# Designing a minibinder for a Vibrio RiboL-PSP-HEPN domain-containing protein

Target sequence: MDIKNEIVNFFKKYINEFEPDGGSGTQPGTINFDLTPRDFLDFAEKDLAHSESVHSLVNATSNLKRAVDCQLDCFLVLLNLDKFYRSKRLGVDRKLGFLERAGLFRSKSLEKLNKMRNELEHQYAMPKISDVEVYFDLVVAFVSVIESNVTLVGHNSEIGMSLDSGGMIETKYIHSKPAIAIRLEHVDSNYRMEFMCDLSNSESNIETSKEFAFFLKVHSLLNAYYGGVASSKHVLQALET

Starting binder: MTKEEKIEEAYRQTLEALENAPEKDADRLARKILAFYRRKYPELEFEDIKQIREDVKAEWLRRQ

The two are predicted to dock like this:
């Protein structure tokens, strides 16, 4: 059985019948970092204000890298994913890949962010102020988008939709494990599917995290649809990518 | 609550909701309310939901 195909086909068939039918939330985890992603953005902004020197441009670039790294770690802590990533020694590229698979930041924007990060941090070349300014703007957008996505998931950790034809879809972020459960039902066709992706299992690995990213994508898209922020066309297109 | 009591609640609430509903909307409204009760009471299996829906429809039509 292909879990992705079952979920995508259910959305294709029934999304225009989905009506909000309840939801609940839990508070996300707590951040105990001394510095926030926005602190590093503030540092980089100050460095750019004194961009006459190579030293200031190098410092700005370093602080922007720290803002991205810090935001990624905040995201993982708030969703209770940090233990998994630490235990598997998964670095920034894997964290960014997770966000891409979960649809939490546009793939083209992530590609550009990564390209600039590599060019500015690993080339041993004098950075151009215009490149660092573009990088700054990308990191600001990254921080803002990820903050918003975490807030959305945390406030609506359980979302339910009913179908006009009789049925339901339910997604639930089980923060304590973590795990994501997805339930699909259509009464008249006797269709009933229950899926769970659980990262607390000792057998969990990188392939499990890829499946978890897809489950998170489904949960996040259902949240956006529930809130009226995403169209059915957008949701269907996102689920296919 | 017993399963029978849950069935009675779902039946009663669905029929009550249809009391003032336009005829064109009755089937859709009944399905929507029973989807809620399916979520509220998981022991109401699909056959239970289908039976409640048919019972509600029969009584609603009798009252028309």
């Amino acid at each position: 059985m292909d879990i992705k195909n079952e979920i995508v086909n259910f959305f294709k068939k029934y999304i225009n019948e989905f009506e909000p039918d309840g939801g609940s939330g839990t508070q996300p985890g707590t951040i105990n970092f001394d510095l926030t992603p926005r602190d590093f953005l503030d540092f980089a902004e100050k460095d750019l204000a004194h961009s006459e020197s190579v030293h200031s441009l190098v410092n700005a670039t370093s602080n922007l890298k720290r803002a991205v790294d810090c935001q990624l770690d905040c995201f993982l802590v708030l969703l209770n994913l940090d233990k998994f990533y630490r235990s598997k020694r998964l670095g920034v590229d894997r964290k960014l890949g997770f966000l891409e698979r979960a649809g939490l930041f546009r793939s083209k924007s992530l590609e550009k962010l990564n390209k600039m990060r590599n060019e500015l941090e690993h080339q041993y070349a004098m950075p151009k102020i215009s490149d660092v300014e573009v990088y700054f703007d990308l990191v600001v957008a990254f921080v803002s988008v990820i903050e918003s996505n975490v807030t959305l998931v945390g406030h609506n950790s359980e979302i339910g939709m009913s179908l006009d034809s009789g049925g339901m879809i339910e997604t639930k972020y089980i923060h304590s494990k973590p795990a994501i459960a997805i339930r699909l039902e259509h009464v008249d066709s006797n269709y009933r599917m229950e899926f769970m992706c659980d990262l607390s299992n000792s057998e969990s690995n990188i392939e499990t995290s890829k499946e978890f990213a897809f489950f998170l994508k489904v949960h996040s898209l259902l949240n956006a649809y529930y809130g009226g922020v995403a169209s059915s066309k957008h949701v269907l297109q996102a689920l296919e990518t | 609550m017993t399963k029978e009591e849950k069935i009675e609640e779902a039946y009663r609430q669905t029929l009550e909701a249809l009391e003032n509903a336009p005829e064109k909307d009755a089937d859709r409204l009944a399905r929507k309310i029973l989807a809620f009760y399916r979520r509220k009471y998981p022991e109401l299996e699909f056959e239970d939901i289908k039976q409640i829906r048919e019972d509600v429809k029969a009584e609603w039509l009798r009252r028309q």

Every structure and binding effect described here is computed, and none is measured.

## Helix 2 and its reach toward helix 3

Q: Trial 1 makes A35L in the binder's helix 2. How does it fare?

A: It is predicted to be very harmful. Ala35 only grazes the target's Ser162 and Gly167, and with leucine the binder has no reliable placement. Such light contact might suggest a cavity to fill, but the result implies there is little room.

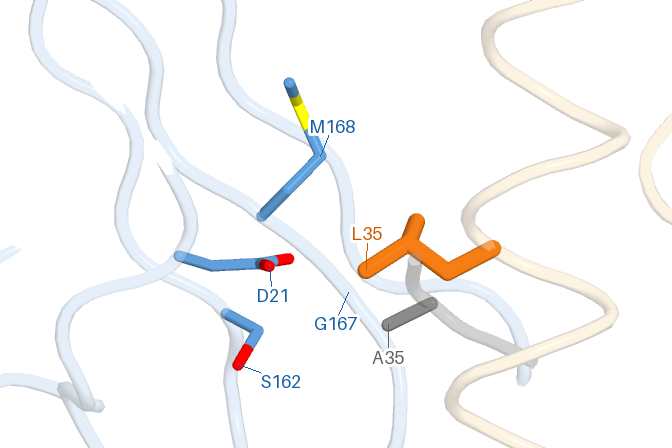
A35L near the target's Asp21, Ser162, Gly167 and Met168, with the old side chain gray, the new one orange and target residues blue. In every panel, a dashed line is a polar contact in that particular model; the description keeps to bonds found in a majority of the models.

Q: Trial 2 combines K32S+K50E, in helices 2 and 3. What happens?

A: The pair underperforms badly in silico, leaving the binding arrangement uncertain. Lys32 forms a salt bridge with the target's Glu19, which serine cannot keep. Lys50 rests against the target's Val187 and hydrogen-bonds to Asn190. Losing positive charge near an acidic surface is a plausible cause, though either edit could be responsible.

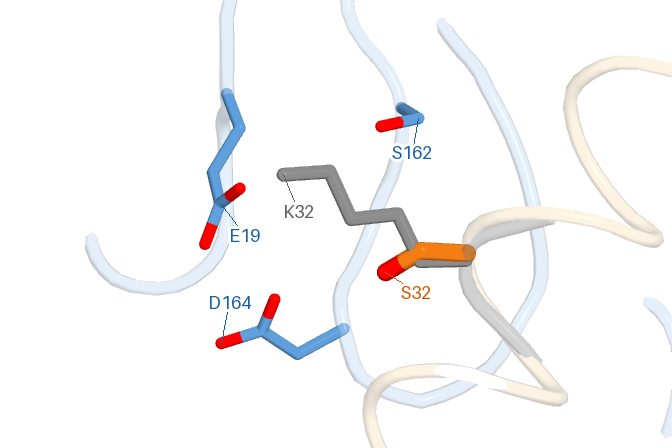
K32S, overlaid on the earlier pose, with the target's Glu19, Ser162 and Asp164.

Q: What comes of R31T+I49L+R53N in trial 3?

A: These edits are predicted to do great harm, and no convincing complex forms. The binder's Arg31 and Arg53 both pair with the target's Asp188, and Arg31 also hydrogen-bonds to the backbone of Ser165. Short, neutral replacements probably leave Asp188 without partners. The effect of reshaping Ile49, which touches the target's Val187, cannot be separated out.

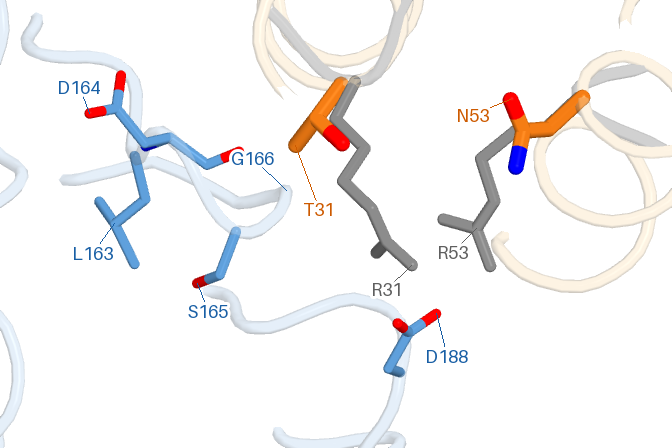
R31T and R53N, overlaid on the earlier pose, with the target's Asp164, Ser165 and Asp188.

Q: Trial 4 puts R38M into helix 2. What is the result?

A: It falls far short of the starting design in silico. Arg38 has mixed surroundings: it forms a salt bridge with the target's Glu185 but lies near the like-charged Arg192. Methionine removes both the attraction and the repulsion, and the binder finds no dependable position. In this design, the salt bridge may be an anchor.

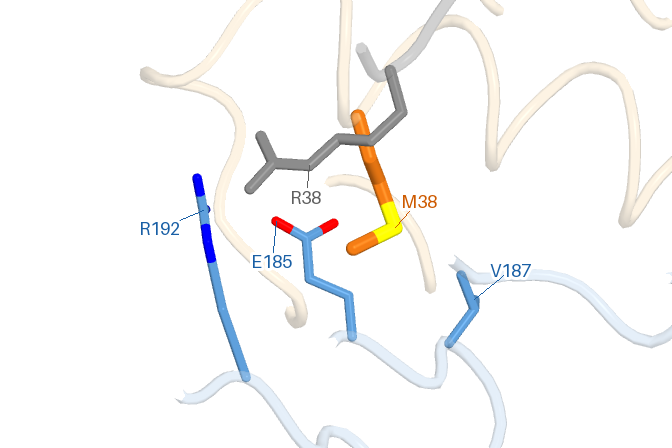
R38M with the target's Glu185, Val187 and Arg192.

Q: How does trial 5 turn out, with F36N+R38E+F46W?

A: The combination is predicted to be severely harmful, with no trustworthy docking. Phe36 only brushes the target's Asp21, so the other edits have more evident ways to disturb the interface. Glu38 would face the negative Glu185, and tryptophan might crowd the patch where Phe46 lies against the target's Glu185, Val187, Asn190, Tyr191 and Arg192. No single cause is established.

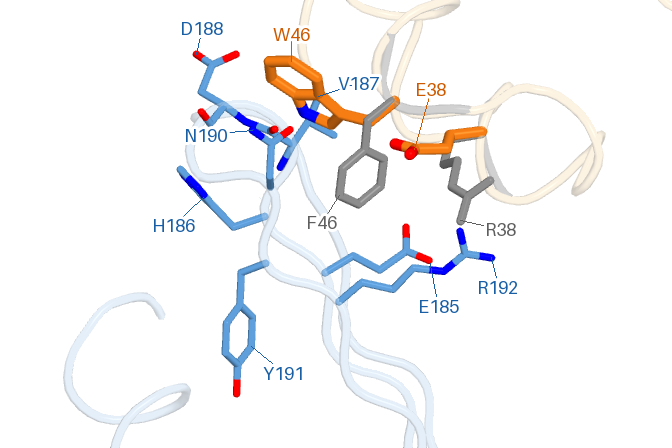
F46W and R38E, overlaid on the earlier pose, with the target's Glu185, Val187, Tyr191 and Arg192.

Q: Trial 6 tries R28L+R38K, both in helix 2. How do they perform?

A: They underperform by a wide margin in silico, and the complex is left unresolved. Arg28 touches the target's Asp164. Lysine at 38 keeps the charge that attracts Glu185, but with different reach and hydrogen-bonding geometry. Keeping that charge does not protect this variant, and the contacts do not reveal which edit is at fault.

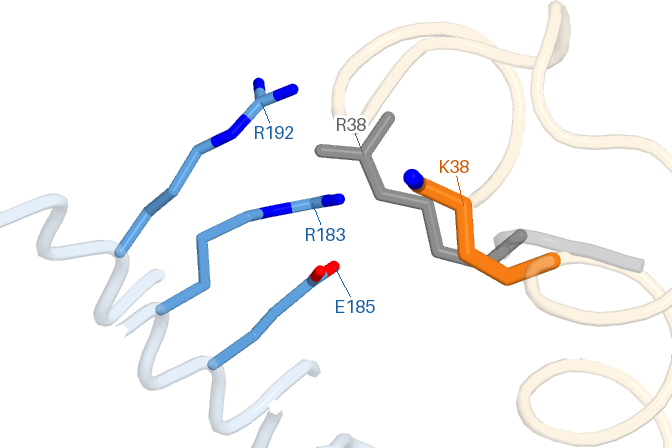
R38K with the target's Arg183, Glu185 and Arg192.

## The loop and the surface around position 46

Q: Trial 7 pairs A35L+E45W, the latter in the loop before helix 3. What follows?

A: The prediction is strongly harmful, with no settled binding position. Tryptophan cannot replace the salt bridge from Glu45 to the target's Arg192. However, A35L does comparable damage alone, so this trial says little about position 45.

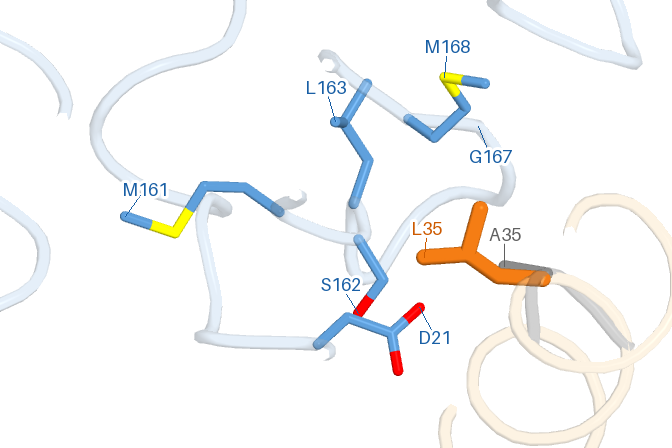
A35L, overlaid on the earlier pose, with the target's Ser162, Gly167 and Met168.

Q: What do E45V+F46M do in trial 8?

A: Together they underperform heavily in silico and yield no credible complex. Valine gives up the charge pairing with the target's Arg192, while methionine replaces the flat ring lying across the Glu185 to Arg192 stretch with a flexible chain. Either loss could matter. The starting design remains the running best.

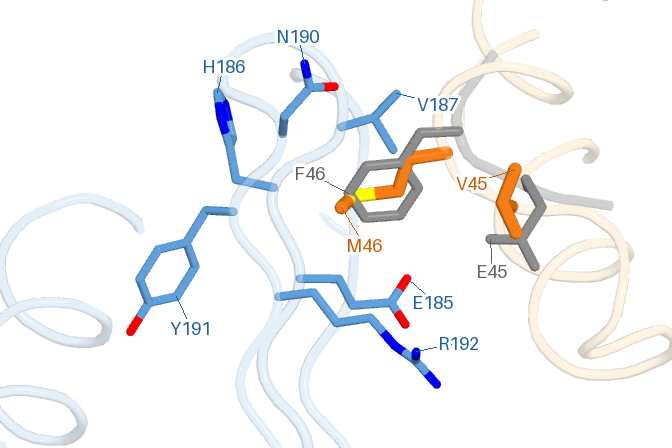
F46M and E45V with the target's Glu185, Val187, Asn190, Tyr191 and Arg192.

## The middle of helix 2

Q: Trial 9 introduces R31K+K32R+A35G. How does this compare with the running best?

A: It outperforms it by a large margin in silico, and all three edits carry forward. Lys31 keeps the salt bridge to the target's Asp188 and lies against Ser165 and Gly166, though the hydrogen bond to Ser165 is gone. Arg32 pairs with Asp164 as well as Glu19, and its backbone hydrogen-bonds to Ser162. Gly35 lightly meets the target's Asp21, Ser162, Gly167 and Met168.

Glycine usually costs helix stability, but here it may let the helix settle closer. Consistent with that, the binder's Arg39 gains a salt bridge to Glu158, while Arg38 comes near another positive target residue, Arg183. This trial cannot apportion the credit.

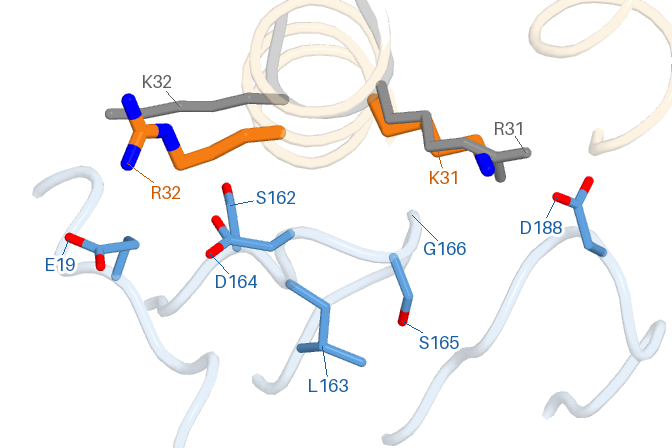
R31K and K32R with the target's Glu19, Ser162, Asp164, Ser165 and Asp188.

Q: Trial 10 applies R38M to this running best. What happens here?

A: The edit is predicted to be helpful and is kept. Arg38 pairs with the target's Glu185 but sits close to both Arg183 and Arg192. Met38 avoids that repulsion, nestles against Gly167, Met168, Glu185 and Val187, and hydrogen-bonds through its backbone to Arg183. The binder's Pro42 now touches Arg183 and the Leu44 backbone bonds to Arg192, while Ile49 loses contact with Val187.

The same edit is very harmful in trial 4. The trial 9 edits presumably give the helix enough other support, or a different enough fit, for nonpolar contact to be worth more than the salt bridge.

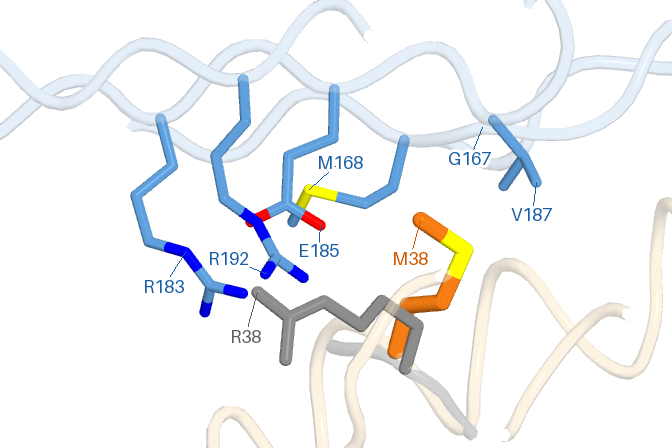
R38M with the target's Gly167, Met168, Arg183, Glu185, Val187 and Arg192.

Q: What is the effect of K31S in trial 11?

A: It underperforms the running best in silico. Lys31 extends along the target's Asp164, Ser165 and Gly166. Serine touches only Asp164, hydrogen-bonding to its backbone, and the binder's Lys50 regains a hydrogen bond to Asn190. These bonds apparently do not make up for losing a long, positive side chain beside an acidic turn.

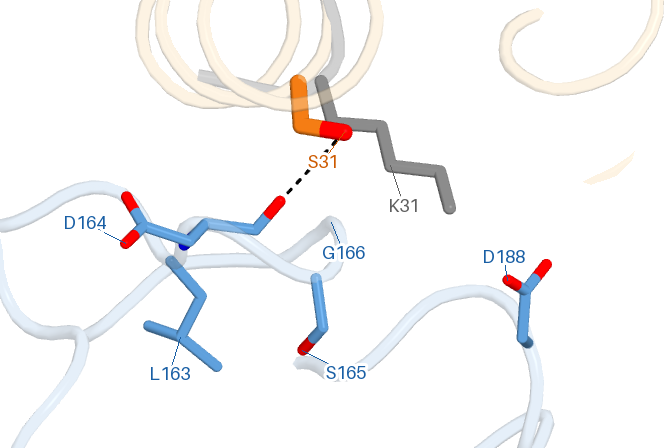
K31S with the target's Asp164, Ser165, Gly166 and Asp188.

Q: Trial 12 makes G35A, restoring the starting residue. How does it fare?

A: The reversal is predicted to be very harmful, and the binder's placement becomes uncertain. Gly35 faces the target's Ser162, Gly167 and Met168, where even a methyl group now seems too much. The starting design accommodates alanine, so the fit reached since then probably depends on glycine.

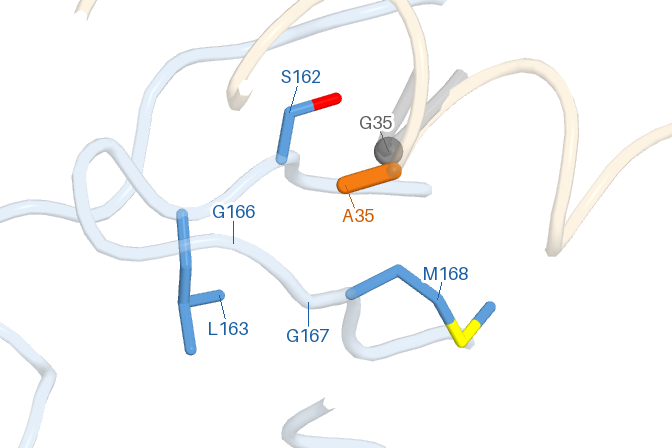
G35A, overlaid on the earlier pose, with the target's Ser162, Gly167 and Met168.

## The binder face toward the target's Asp21

Q: Trial 13 combines K31H+R39N+R53K. What is the outcome?

A: The variant underperforms sharply in silico, with no well-defined complex. Arg39 forms salt bridges with the target's Asp21, Glu158 and Glu170 and lies against Gly160 and Met168. Asparagine has neither the charge nor the length for that role, making it a likely culprit. Still, His31 alters the contact with the Asp164 turn and Lys53 alters the partner for Asp188, so the blame may be shared.

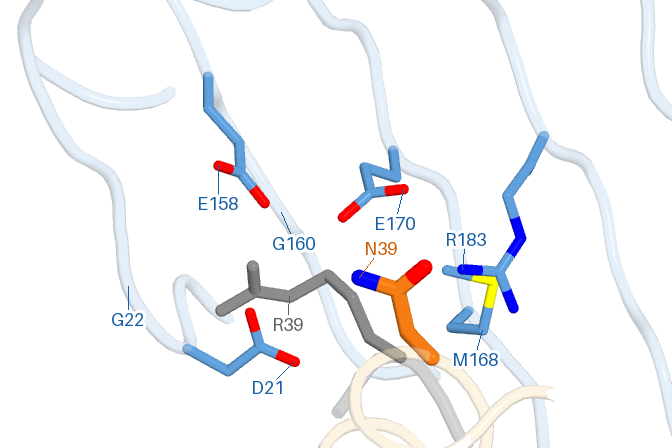
R39N, overlaid on the earlier pose, with the target's Asp21, Glu158, Met168 and Glu170.

Q: How do R28M+F36R, both in helix 2, perform in trial 14?

A: The pair is predicted to be helpful and joins the running best. Met28 touches the target's Asp164, as arginine does. Arg36 retains Phe36's contact with Asp21 and its backbone hydrogen bond to Ser162, and adds a salt bridge to Asp21. The binder's Arg39 shifts its hydrogen bond from the backbone of Asp21 to that of Gly22. The added charge pair is a tempting explanation, but neither edit is tested alone.

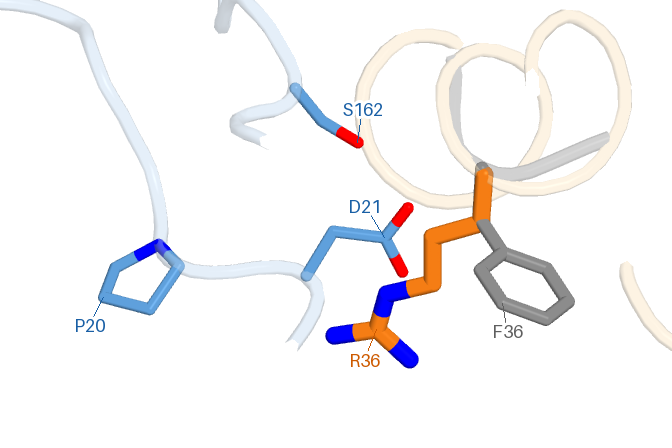
F36R with the target's Pro20, Asp21 and Ser162.

Q: Trial 15 installs two tyrosines through R36Y+R39Y. What results?

A: They are predicted to cause major harm, and no reliable bound structure emerges. Both arginines pair with the target's Asp21, and Arg39 also reaches Glu170. Tyrosines remove those charges and add rigid bulk. Since earlier designs accommodate phenylalanine at 36, position 39 is the stronger suspect.

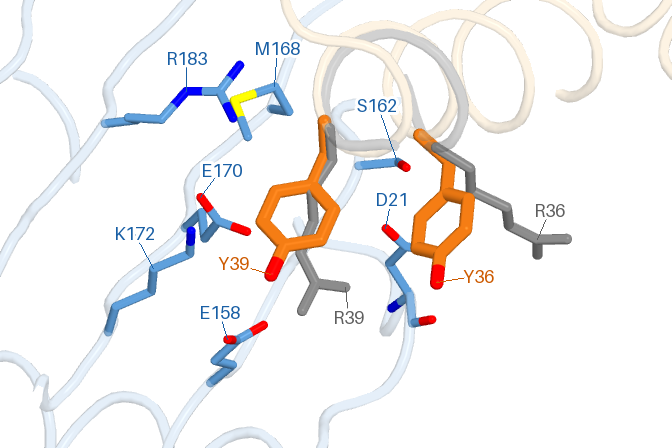
R39Y and R36Y, overlaid on the earlier pose, with the target's Asp21, Glu158, Met168 and Glu170.

## The loop and the edge of helix 2

Q: Trial 16 changes the binder's loop with P42Q+L44M. How does it compare?

A: The pair is predicted to be harmless but brings no gain, so it is not kept. Gln42 touches the target's Arg183 as proline does. Met44 preserves the hydrogen bond to Arg192, which comes from the binder's backbone and need not depend on the side chain. Arg36 loses its backbone bond to Ser162 at no evident cost.

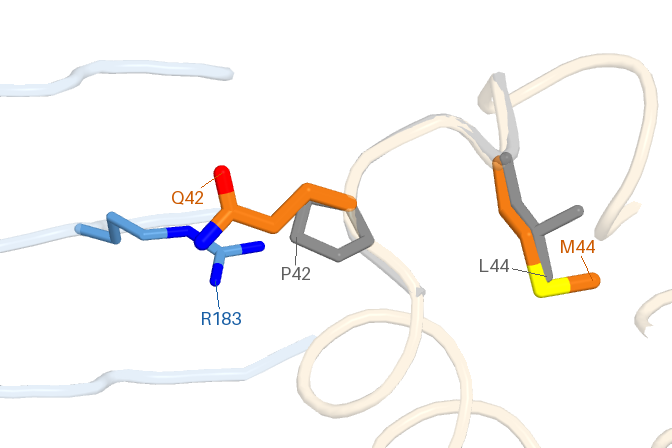
P42Q and L44M with the target's Arg183.

Q: What does R36I do in trial 17?

A: It performs about level with the running best in silico and is not adopted. Ile36 keeps the contact with the target's Asp21 and the backbone bond to Ser162, but loses the salt bridge. Meanwhile, the binder's Lys31 trades its pairing with Asp188 for contact with Asp164, and Arg39 exchanges its bond to Gly22 for a salt bridge to Glu158. Positive charge at 36 therefore looks dispensable, which weakens it as the explanation for trial 14.

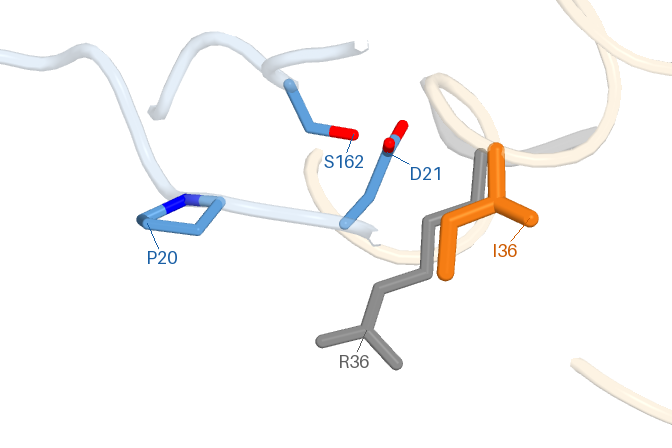
R36I with the target's Pro20, Asp21 and Ser162.

## What this target wants from a binder

The overall best is the trial 14 design, which carries R28M+R31K+K32R+A35G+F36R+R38M. It far outperforms the start in silico, and its interface is predicted with confidence.

Final binder: MTKEEKIEEAYRQTLEALENAPEKDADMLAKRILGRYMRKYPELEFEDIKQIREDVKAEWLRRQ

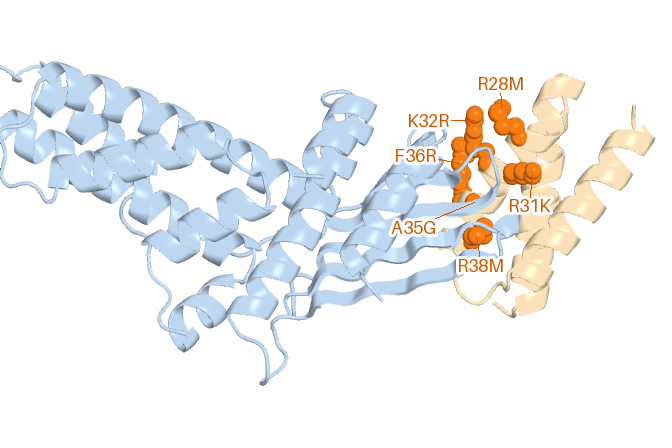
The whole final complex, with the target pale blue, the binder pale orange and side chains that differ from the start as orange spheres.

The predictions favor a helix 2 that fits closely against the target's Ser162 to Met168 stretch. Glycine at binder position 35 appears central to that fit. Once Lys31, Arg32 and Gly35 are present, methionine is favored at 38, where it meets the target's Met168 and Val187 without repelling Arg183 and Arg192.

Around this center, the predictions favor long, positive side chains facing the target's acids: Lys31 near the Asp164 turn and Asp188, Arg32 toward Glu19 and Asp164, Arg39 toward Asp21 and Glu170, and Arg53 toward Asp188. Further along, the best design keeps Glu45 opposite the target's Arg192, the Phe46 ring against the Glu185 to Arg192 surface, and Lys50 on Val187. Apart from Lys31, the support for these residues comes from contacts and combined edits, so their individual importance is less certain.

Binder positions 36, 42 and 44 appear more permissive, and 28 can do without its charge. The predictions disfavor bulk at 35, serine at 31, combinations that strip charge from the acid-facing positions, and methionine at 38 in the otherwise unchanged starting design.